# Nanobody variants against the UPF0102 protein CFX1CAM_1078

The starting design was a nanobody (VHH) modelled against the UPF0102 protein CFX1CAM_1078 from Chloroflexota.

Target sequence: MTYQKRIGKIGEAIAAKHLASKGYQILDQNFTSRFGEIDLVALDKDCVAFVEVKTRTSVGFGHPEESITESKLEKLENTALLWLEAHPEAPDDWRIDVIAILLDHQDNLRELKHFVNTI

Starting design: ELQLVESGGGLVQAGGSLTVSCAASGDVSNINAMGWSRQAPGKERELVAEIFRDGSTVYADTVKGRFTISRDNAKNTLYLQMNSLKPEDTAMYYCAALEIADAQFKLHWGQGTQVTVSG

Predicted starting complex, target first:
Amino acid sequence: MTYQKRIGKIGEAIAAKHLASKGYQILDQNFTSRFGEIDLVALDKDCVAFVEVKTRTSVGFGHPEESITESKLEKLENTALLWLEAHPEAPDDWRIDVIAILLDHQDNLRELKHFVNTI
Amino acid sequence: ELQLVESGGGLVQAGGSLTVSCAASGDVSNINAMGWSRQAPGKERELVAEIFRDGSTVYADTVKGRFTISRDNAKNTLYLQMNSLKPEDTAMYYCAALEIADAQFKLHWGQGTQVTVSG
Repeated sequence: MTYQKRIGKIGEAIAAKHLASKGYQILDQNFTSRFGEIDLVALDKDCVAFVEVKTRTSVGFGHPEESITESKLEKLENTALLWLEAHPEAPDDWRIDVIAILLDHQDNLRELKHFVNTI
Repeated sequence: ELQLVESGGGLVQAGGSLTVSCAASGDVSNINAMGWSRQAPGKERELVAEIFRDGSTVYADTVKGRFTISRDNAKNTLYLQMNSLKPEDTAMYYCAALEIADAQFKLHWGQGTQVTVSG
């Protein structure tokens, strides 16, 4: 498993635990479509939250990250709509959230920020 | 906009000491971590040391016990004290700051300061 895939899996696990601790119900993980992938699908009362998890180790690796492009957003929205079509029992109300997770180089959690309804 | 300016690099004999500095200016309110990376000619950039918002620090194994990272929050200045320098420490040293804002990571780099260890 590559380093980036490893820290991504750690971040997704932390995000799922965070959502559960806030009373969300995890409905799906790593849902994939021809448009893209959604890291977590969670129920927040009567609203389905489609969650993008961004995980990074601290400074020193990689290039500056870019903001979410219109193309990335469109892919997330299209993938979310496919999930909803496959799950007609789910509520009609939905949103897209981002959870940003900062790890140190020893894989310890240093910061978690949950951006609700980022779109 | 956040800007990082390094200073204090130079030529030093093996076994010697040197302190490099990084002045942060602009909007520093969203910085979650700062650190130092280095790049020797023909090599990949590598993390040297990092310091987090709570003051905790992490070091690369190659510098542990010899280098000390610190931050003066009043001056928004990051330091790297380098002791027992070796020719292998010769590199361009880059300051970095990581922000988490607007549902994204923003990694900022300085222009670097050259450290040359002769020996």

The binder's CDR3 lay across the target's strands, with L98, I100, A103 and F105 supplying nonpolar contact. CDR2 sat beside target L102 and R110, while framework L47 and W109 met the target loop at F61 and G60. Numbering runs sequentially along each chain, without an antibody scheme. All structures and binding effects here were computed, and however reasonable they look, none was measured.

## CDR3 and its neighbors along the target's strands

The first mutant combined F52->Y and F105->Y. Binder F52 had rested against target L102, D104 and R110, and F105 against target K54, T55, R56, E65, A100 and I101. The pair was disfavored by the calculation, so the start remained the running best. Y52 kept the same partners, Y105 hydrogen-bonded to the backbone of target K54 and I101, and CDR2 gained salt bridges. Burying hydroxyls may have cost more than these bonds returned, though neither swap was tested alone.

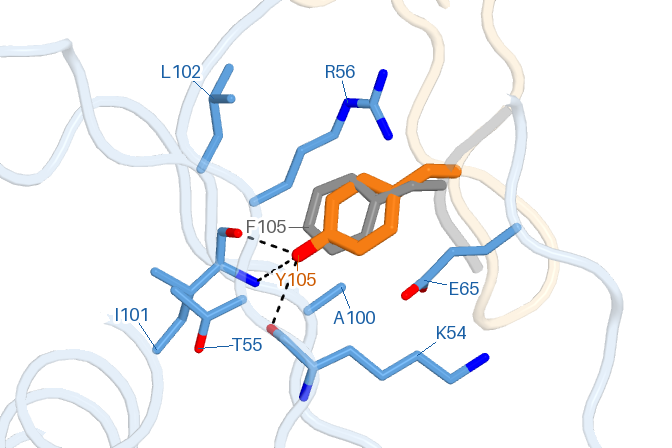
F105->Y is shown with the old side chain gray, the new one orange and target residues blue, including K54, R56, E65 and I101. Throughout, dashed lines are the polar contacts of just the one model drawn; only those that persist from model to model count as bonds in the text.

Q104->E changed a binder residue that touched target S67 and hydrogen-bonded to its backbone. Computed binding went up, and the swap was carried forward. E104 hydrogen-bonded to S67, and binder A103 gained a backbone hydrogen bond to target K54, although binder L47 left target F61. A negative charge probably suited the neighborhood of that lysine.

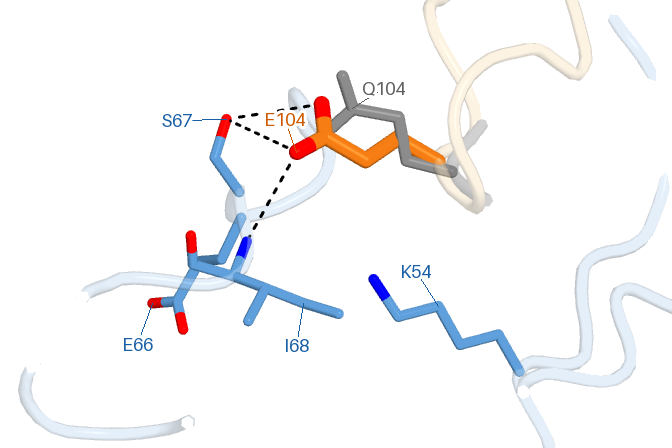
Q104->E is shown beside target K54, E66, S67 and I68.

In CDR1, A33->V enlarged a residue that only grazed target V59 and L102. Predicted binding was essentially unchanged, and the running best kept alanine. The valine settled against V59 and binder D54 paired with target R110, but binder E50 lost its hydrogen bond to target S58. The gains and losses may have cancelled.

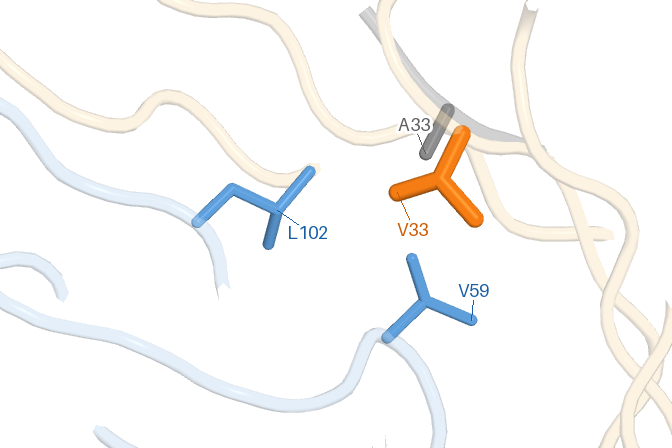
A33->V is shown with target V59 and L102.

The next mutant joined F52->W with F105->H. F52 had contacted target L102, D104 and R110, while F105 lay among target K54, R56, E65, A100 and I101. It was predicted to bind more weakly and was set aside. W52 traded target D104 for T57 and S58, and the new histidine hydrogen-bonded to target E65 and the I101 backbone. Binder A103 lost its bond to target K54. Polar bonds at position 105 again accompanied a loss, perhaps reflecting a preference for a nonpolar ring, but the tryptophan could equally have been responsible.

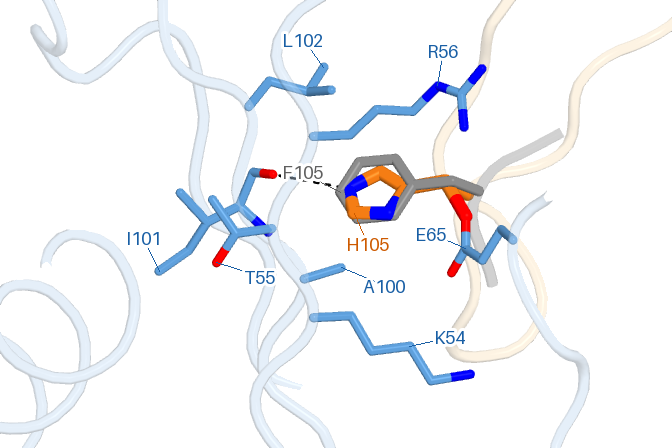
F105->H is shown among target K54, R56, E65, A100 and I101.

L98->S altered the CDR3 leucine that spanned target R56, V59 and L102. Computed binding went down, so leucine stayed. Serine retained only a faint contact with V59, and binder E104 lost its hydrogen bond to target S67. A short polar side chain was probably unable to cover this largely nonpolar patch.

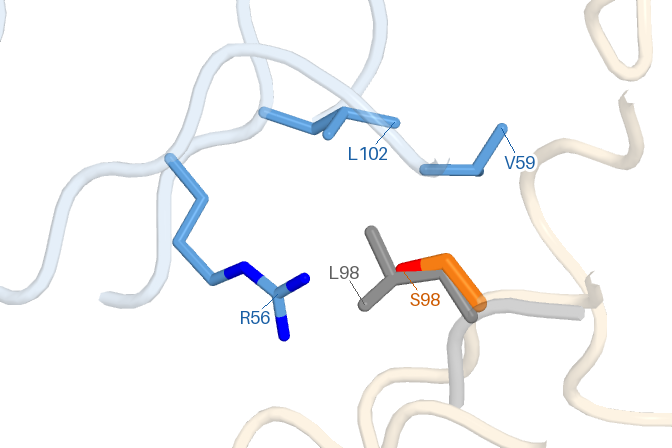
L98->S is shown against target R56, V59 and L102.

D102->L replaced a binder aspartate at the fringe of target F115. The calculation disfavored it, and it was dropped. Leucine made just as little contact with F115 and nothing else shifted, so the contacts did not explain the result.

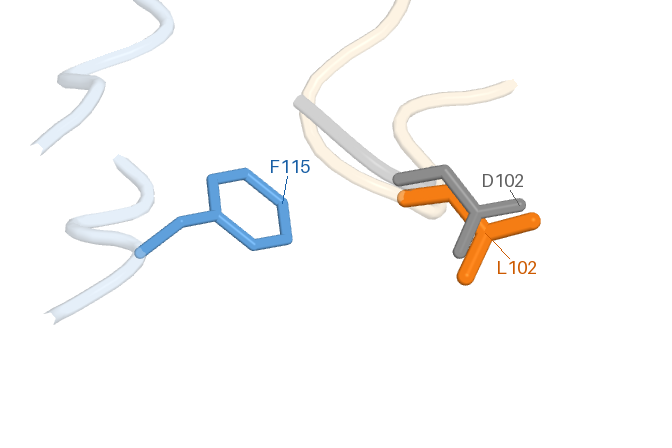
D102->L is shown near target F115.

F52->H and L98->T were made together. Both original residues leaned on target L102, with F52 also reaching target D104 and R110, and L98 reaching target R56 and V59. Computed binding fell sharply, and neither swap was kept. H52 held only R110, T98 hydrogen-bonded to the backbone of target S58, and binder L107 came away from V59. Uncovering the hydrophobic V59 and L102 was a likely cause, though the share of each swap was unknown.

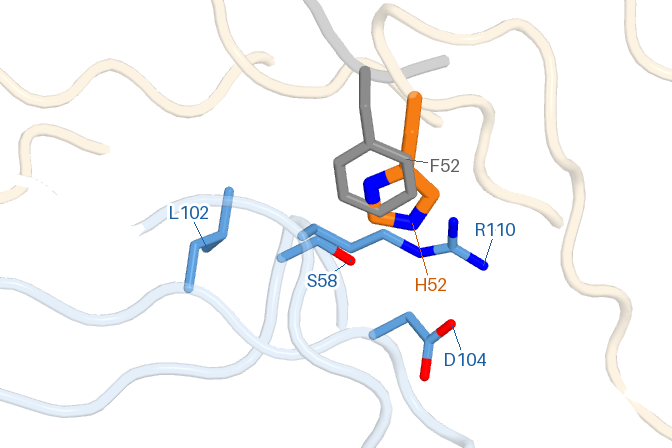
F52->H is shown with target S58, L102, D104 and R110.

I100->F put a ring where the binder's isoleucine had fitted against target E111, K113 and F115, with a backbone hydrogen bond to K113. This mutant was predicted to bind much more weakly than the running best. F100 touched target A100 and K113 but lost E111, F115 and the backbone bond, and binder A103 and E104 lost hydrogen bonds as well. The bulkier side chain seemed to have displaced this stretch of CDR3, and isoleucine was retained.

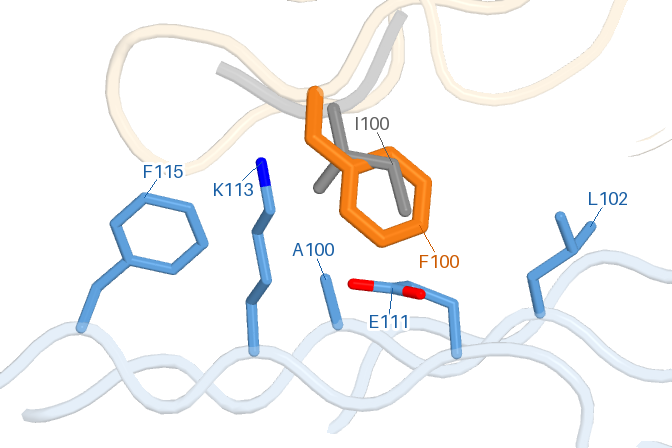
I100->F is shown among target A100, E111, K113 and F115.

E104->Y exchanged the binder glutamate that lay against target S67 and hydrogen-bonded to it. Computed binding declined, leaving glutamate in place. Tyrosine still touched S67 but made no hydrogen bond, and the link from binder A103 to target K54 disappeared. Since glutamate outranked both glutamine and tyrosine, its charge was plausibly what mattered.

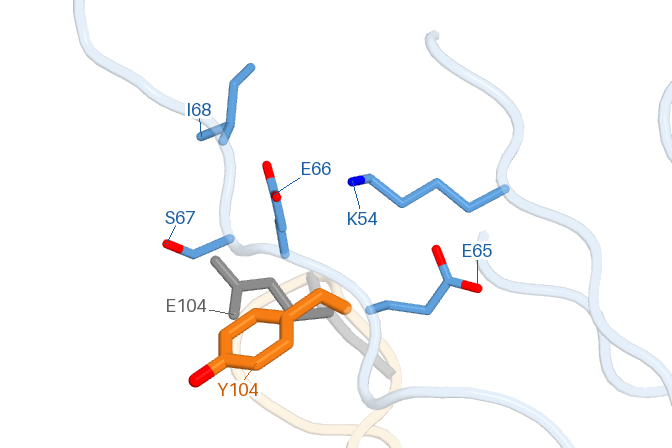
E104->Y is shown beside target K54, E65, S67 and I68.

## Around target E111, K113 and F115

N32->A shortened a CDR1 residue that had only brushed target E111 and K113. The mutant was favored by the calculation and became the running best. Alanine itself made only marginal contact with target L102 and E111. However, binder N30 gained a hydrogen bond to target K113, binder R53 settled against E111, and binder E50 reached target V59. The benefit was probably indirect, with the smaller residue giving its neighbors room.

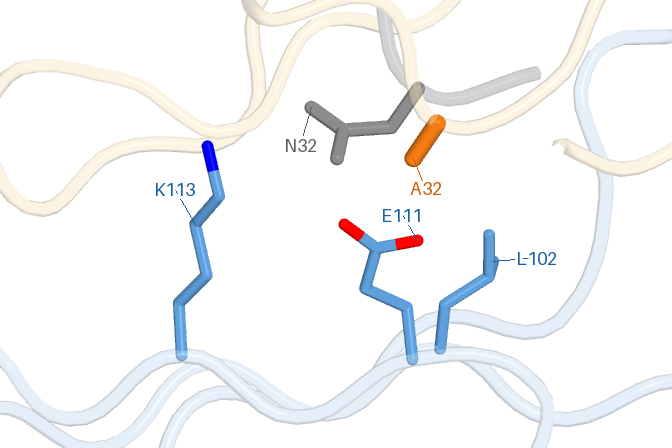
N32->A is shown near target L102, E111 and K113.

R53->D and I100->E introduced two acids. Binder R53 had formed a salt bridge with target E111 while sitting near the like charge of target K113, and I100 had contacted both along with target F115. The calculation strongly disfavored the pair, which was discarded. No reliable binding geometry emerged, so new contacts could not be read. Repulsion from E111 and loss of the isoleucine's nonpolar fit were both possible causes.

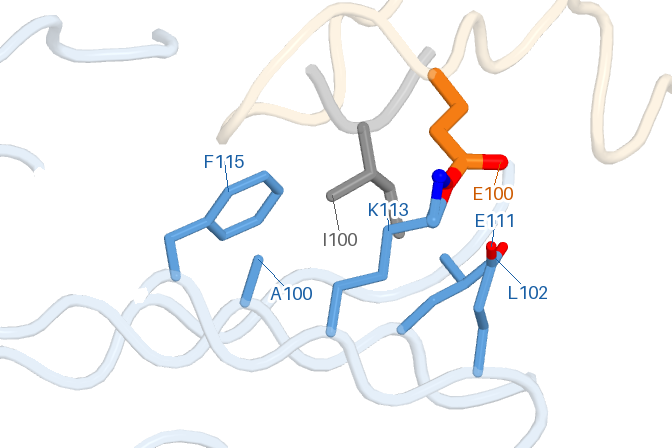
I100->E is shown with target E111, K113 and F115.

D102->K came with K106->N, at binder positions that scarcely reached target F115 and E65, respectively. Computed binding held about level, and the running best stood. K102 stayed at the edge of F115, and N106 had no lasting partner. Both positions appeared peripheral, although the earlier leucine showed that position 102 did not accept every residue.

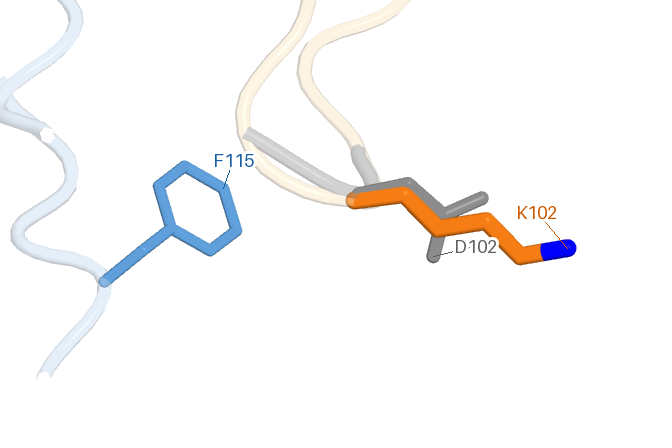
D102->K is shown near target F115.

## The target loop around V59 and G60

G35->E was paired with F52->P. Binder G35 had made slight contact with target V59, and F52 had covered target L102, D104 and R110. The mutant was predicted to bind far more weakly and was not kept. E35 met V59 and hydrogen-bonded to the backbone of target G60, but proline retained only R110, and binder R53 lay less closely against target E111. Losing the aromatic ring, distorting CDR2 or burying an acid could each have contributed.

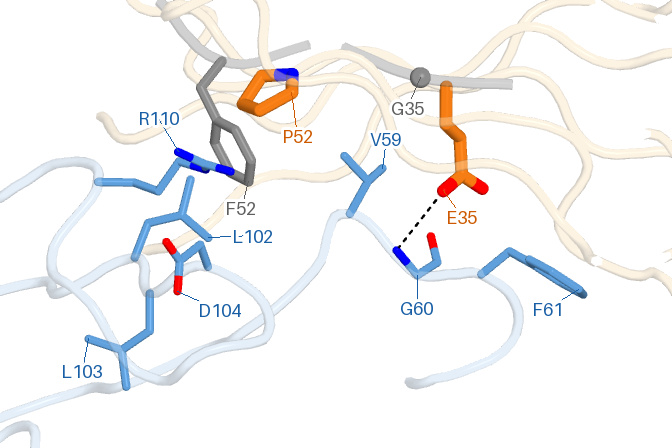
F52->P and G35->E are shown with target V59, G60, L102, D104 and R110.

Another mutant combined K106->T and L107->D. Binder K106 had skimmed target E65, and L107 had rested on target V59. It was predicted to bind more tightly, and both swaps entered the running best. D107 formed a salt bridge with target R56 and hydrogen bonds to the backbone of target G60 and G62, whereas T106 made no persistent contact. Binder E104 gained a salt bridge with target K54 and a bond to the target I68 backbone, while binder E50 lost its bond to target S58. A short carboxylate suits a glycine-rich loop beside an arginine, which suggested a role for D107, but no mutant isolated it.

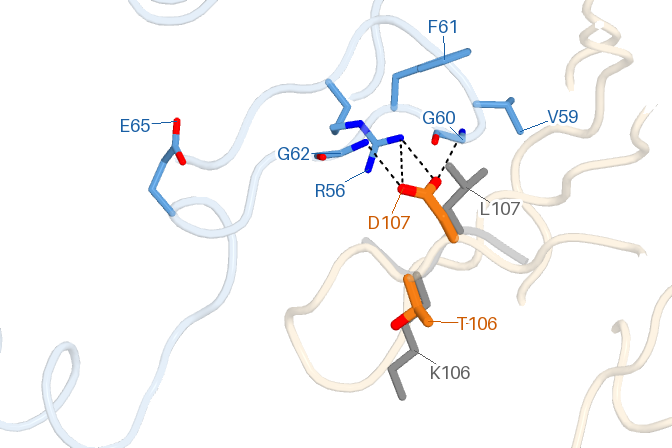
L107->D and K106->T are shown with target R56, V59, G60, G62 and E65.

## The CDR3 tip beside target F115

A101->Q lengthened a binder residue in glancing contact with target F115. The calculation showed no clear preference, so alanine remained. Glutamine found no stable partner on the target and presumably pointed into solvent.

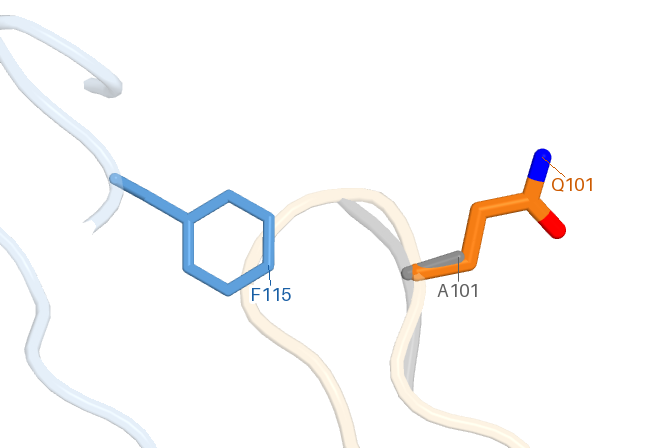
A101->Q is shown near target F115.

A103->E changed the binder alanine that nestled against target V98, F115 and T118 while its backbone bonded to target K54. Computed binding dropped, and the swap was rejected. Glutamate preserved all those contacts, though binder E50 parted from target V59. The likely cost was placing a charge on a mostly nonpolar surface without a salt bridge to offset it.

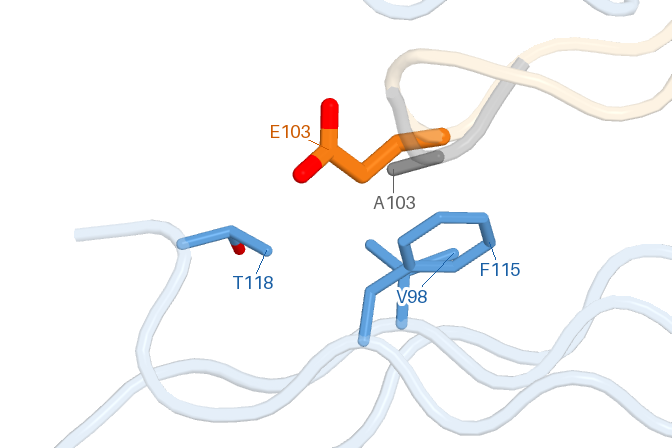
A103->E is shown against target V98, F115 and T118.

## The interface as a whole

The best design carried N32->A, Q104->E, K106->T and L107->D. It was predicted to bind far more tightly than the start, and its interface was modelled with confidence.

Final design: ELQLVESGGGLVQAGGSLTVSCAASGDVSNIAAMGWSRQAPGKERELVAEIFRDGSTVYADTVKGRFTISRDNAKNTLYLQMNSLKPEDTAMYYCAALEIADAEFTDHWGQGTQVTVSG

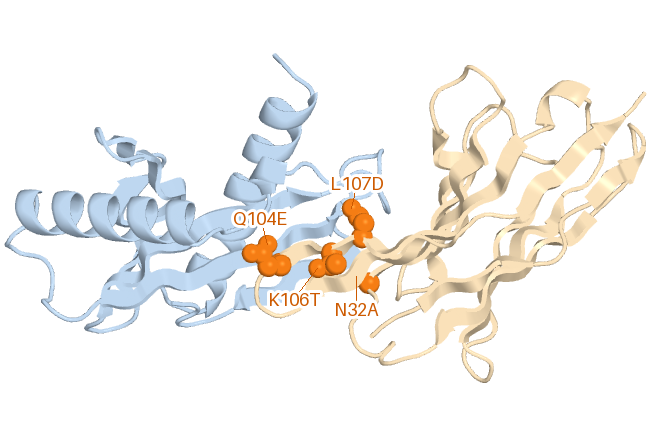
The final complex is shown with the target pale blue, the binder pale orange and side chains that differ from the start as orange spheres.

The predictions favored a binder with a closely fitted nonpolar center: leucine at 98 over target V59 and L102, isoleucine at 100 against target K113 and F115, and alanine at 103 by target V98. Phenylalanine at binder positions 52 and 105 was never bettered, though both were varied only in double mutants. Around that center, the calculation preferred acids at binder 104 and 107, facing target K54 and R56, and a small residue at 32. In the best model, binder R53 and D54 also paired with target E111 and R110.

The changes to avoid, by these predictions, were small polar residues at binder position 98, a bulky ring at 100, leucine at 102, an acid at 103, tyrosine at 104, and acids at 53 and 100 together. New hydrogen bonds accompanied better computed binding only when the nonpolar center was left intact.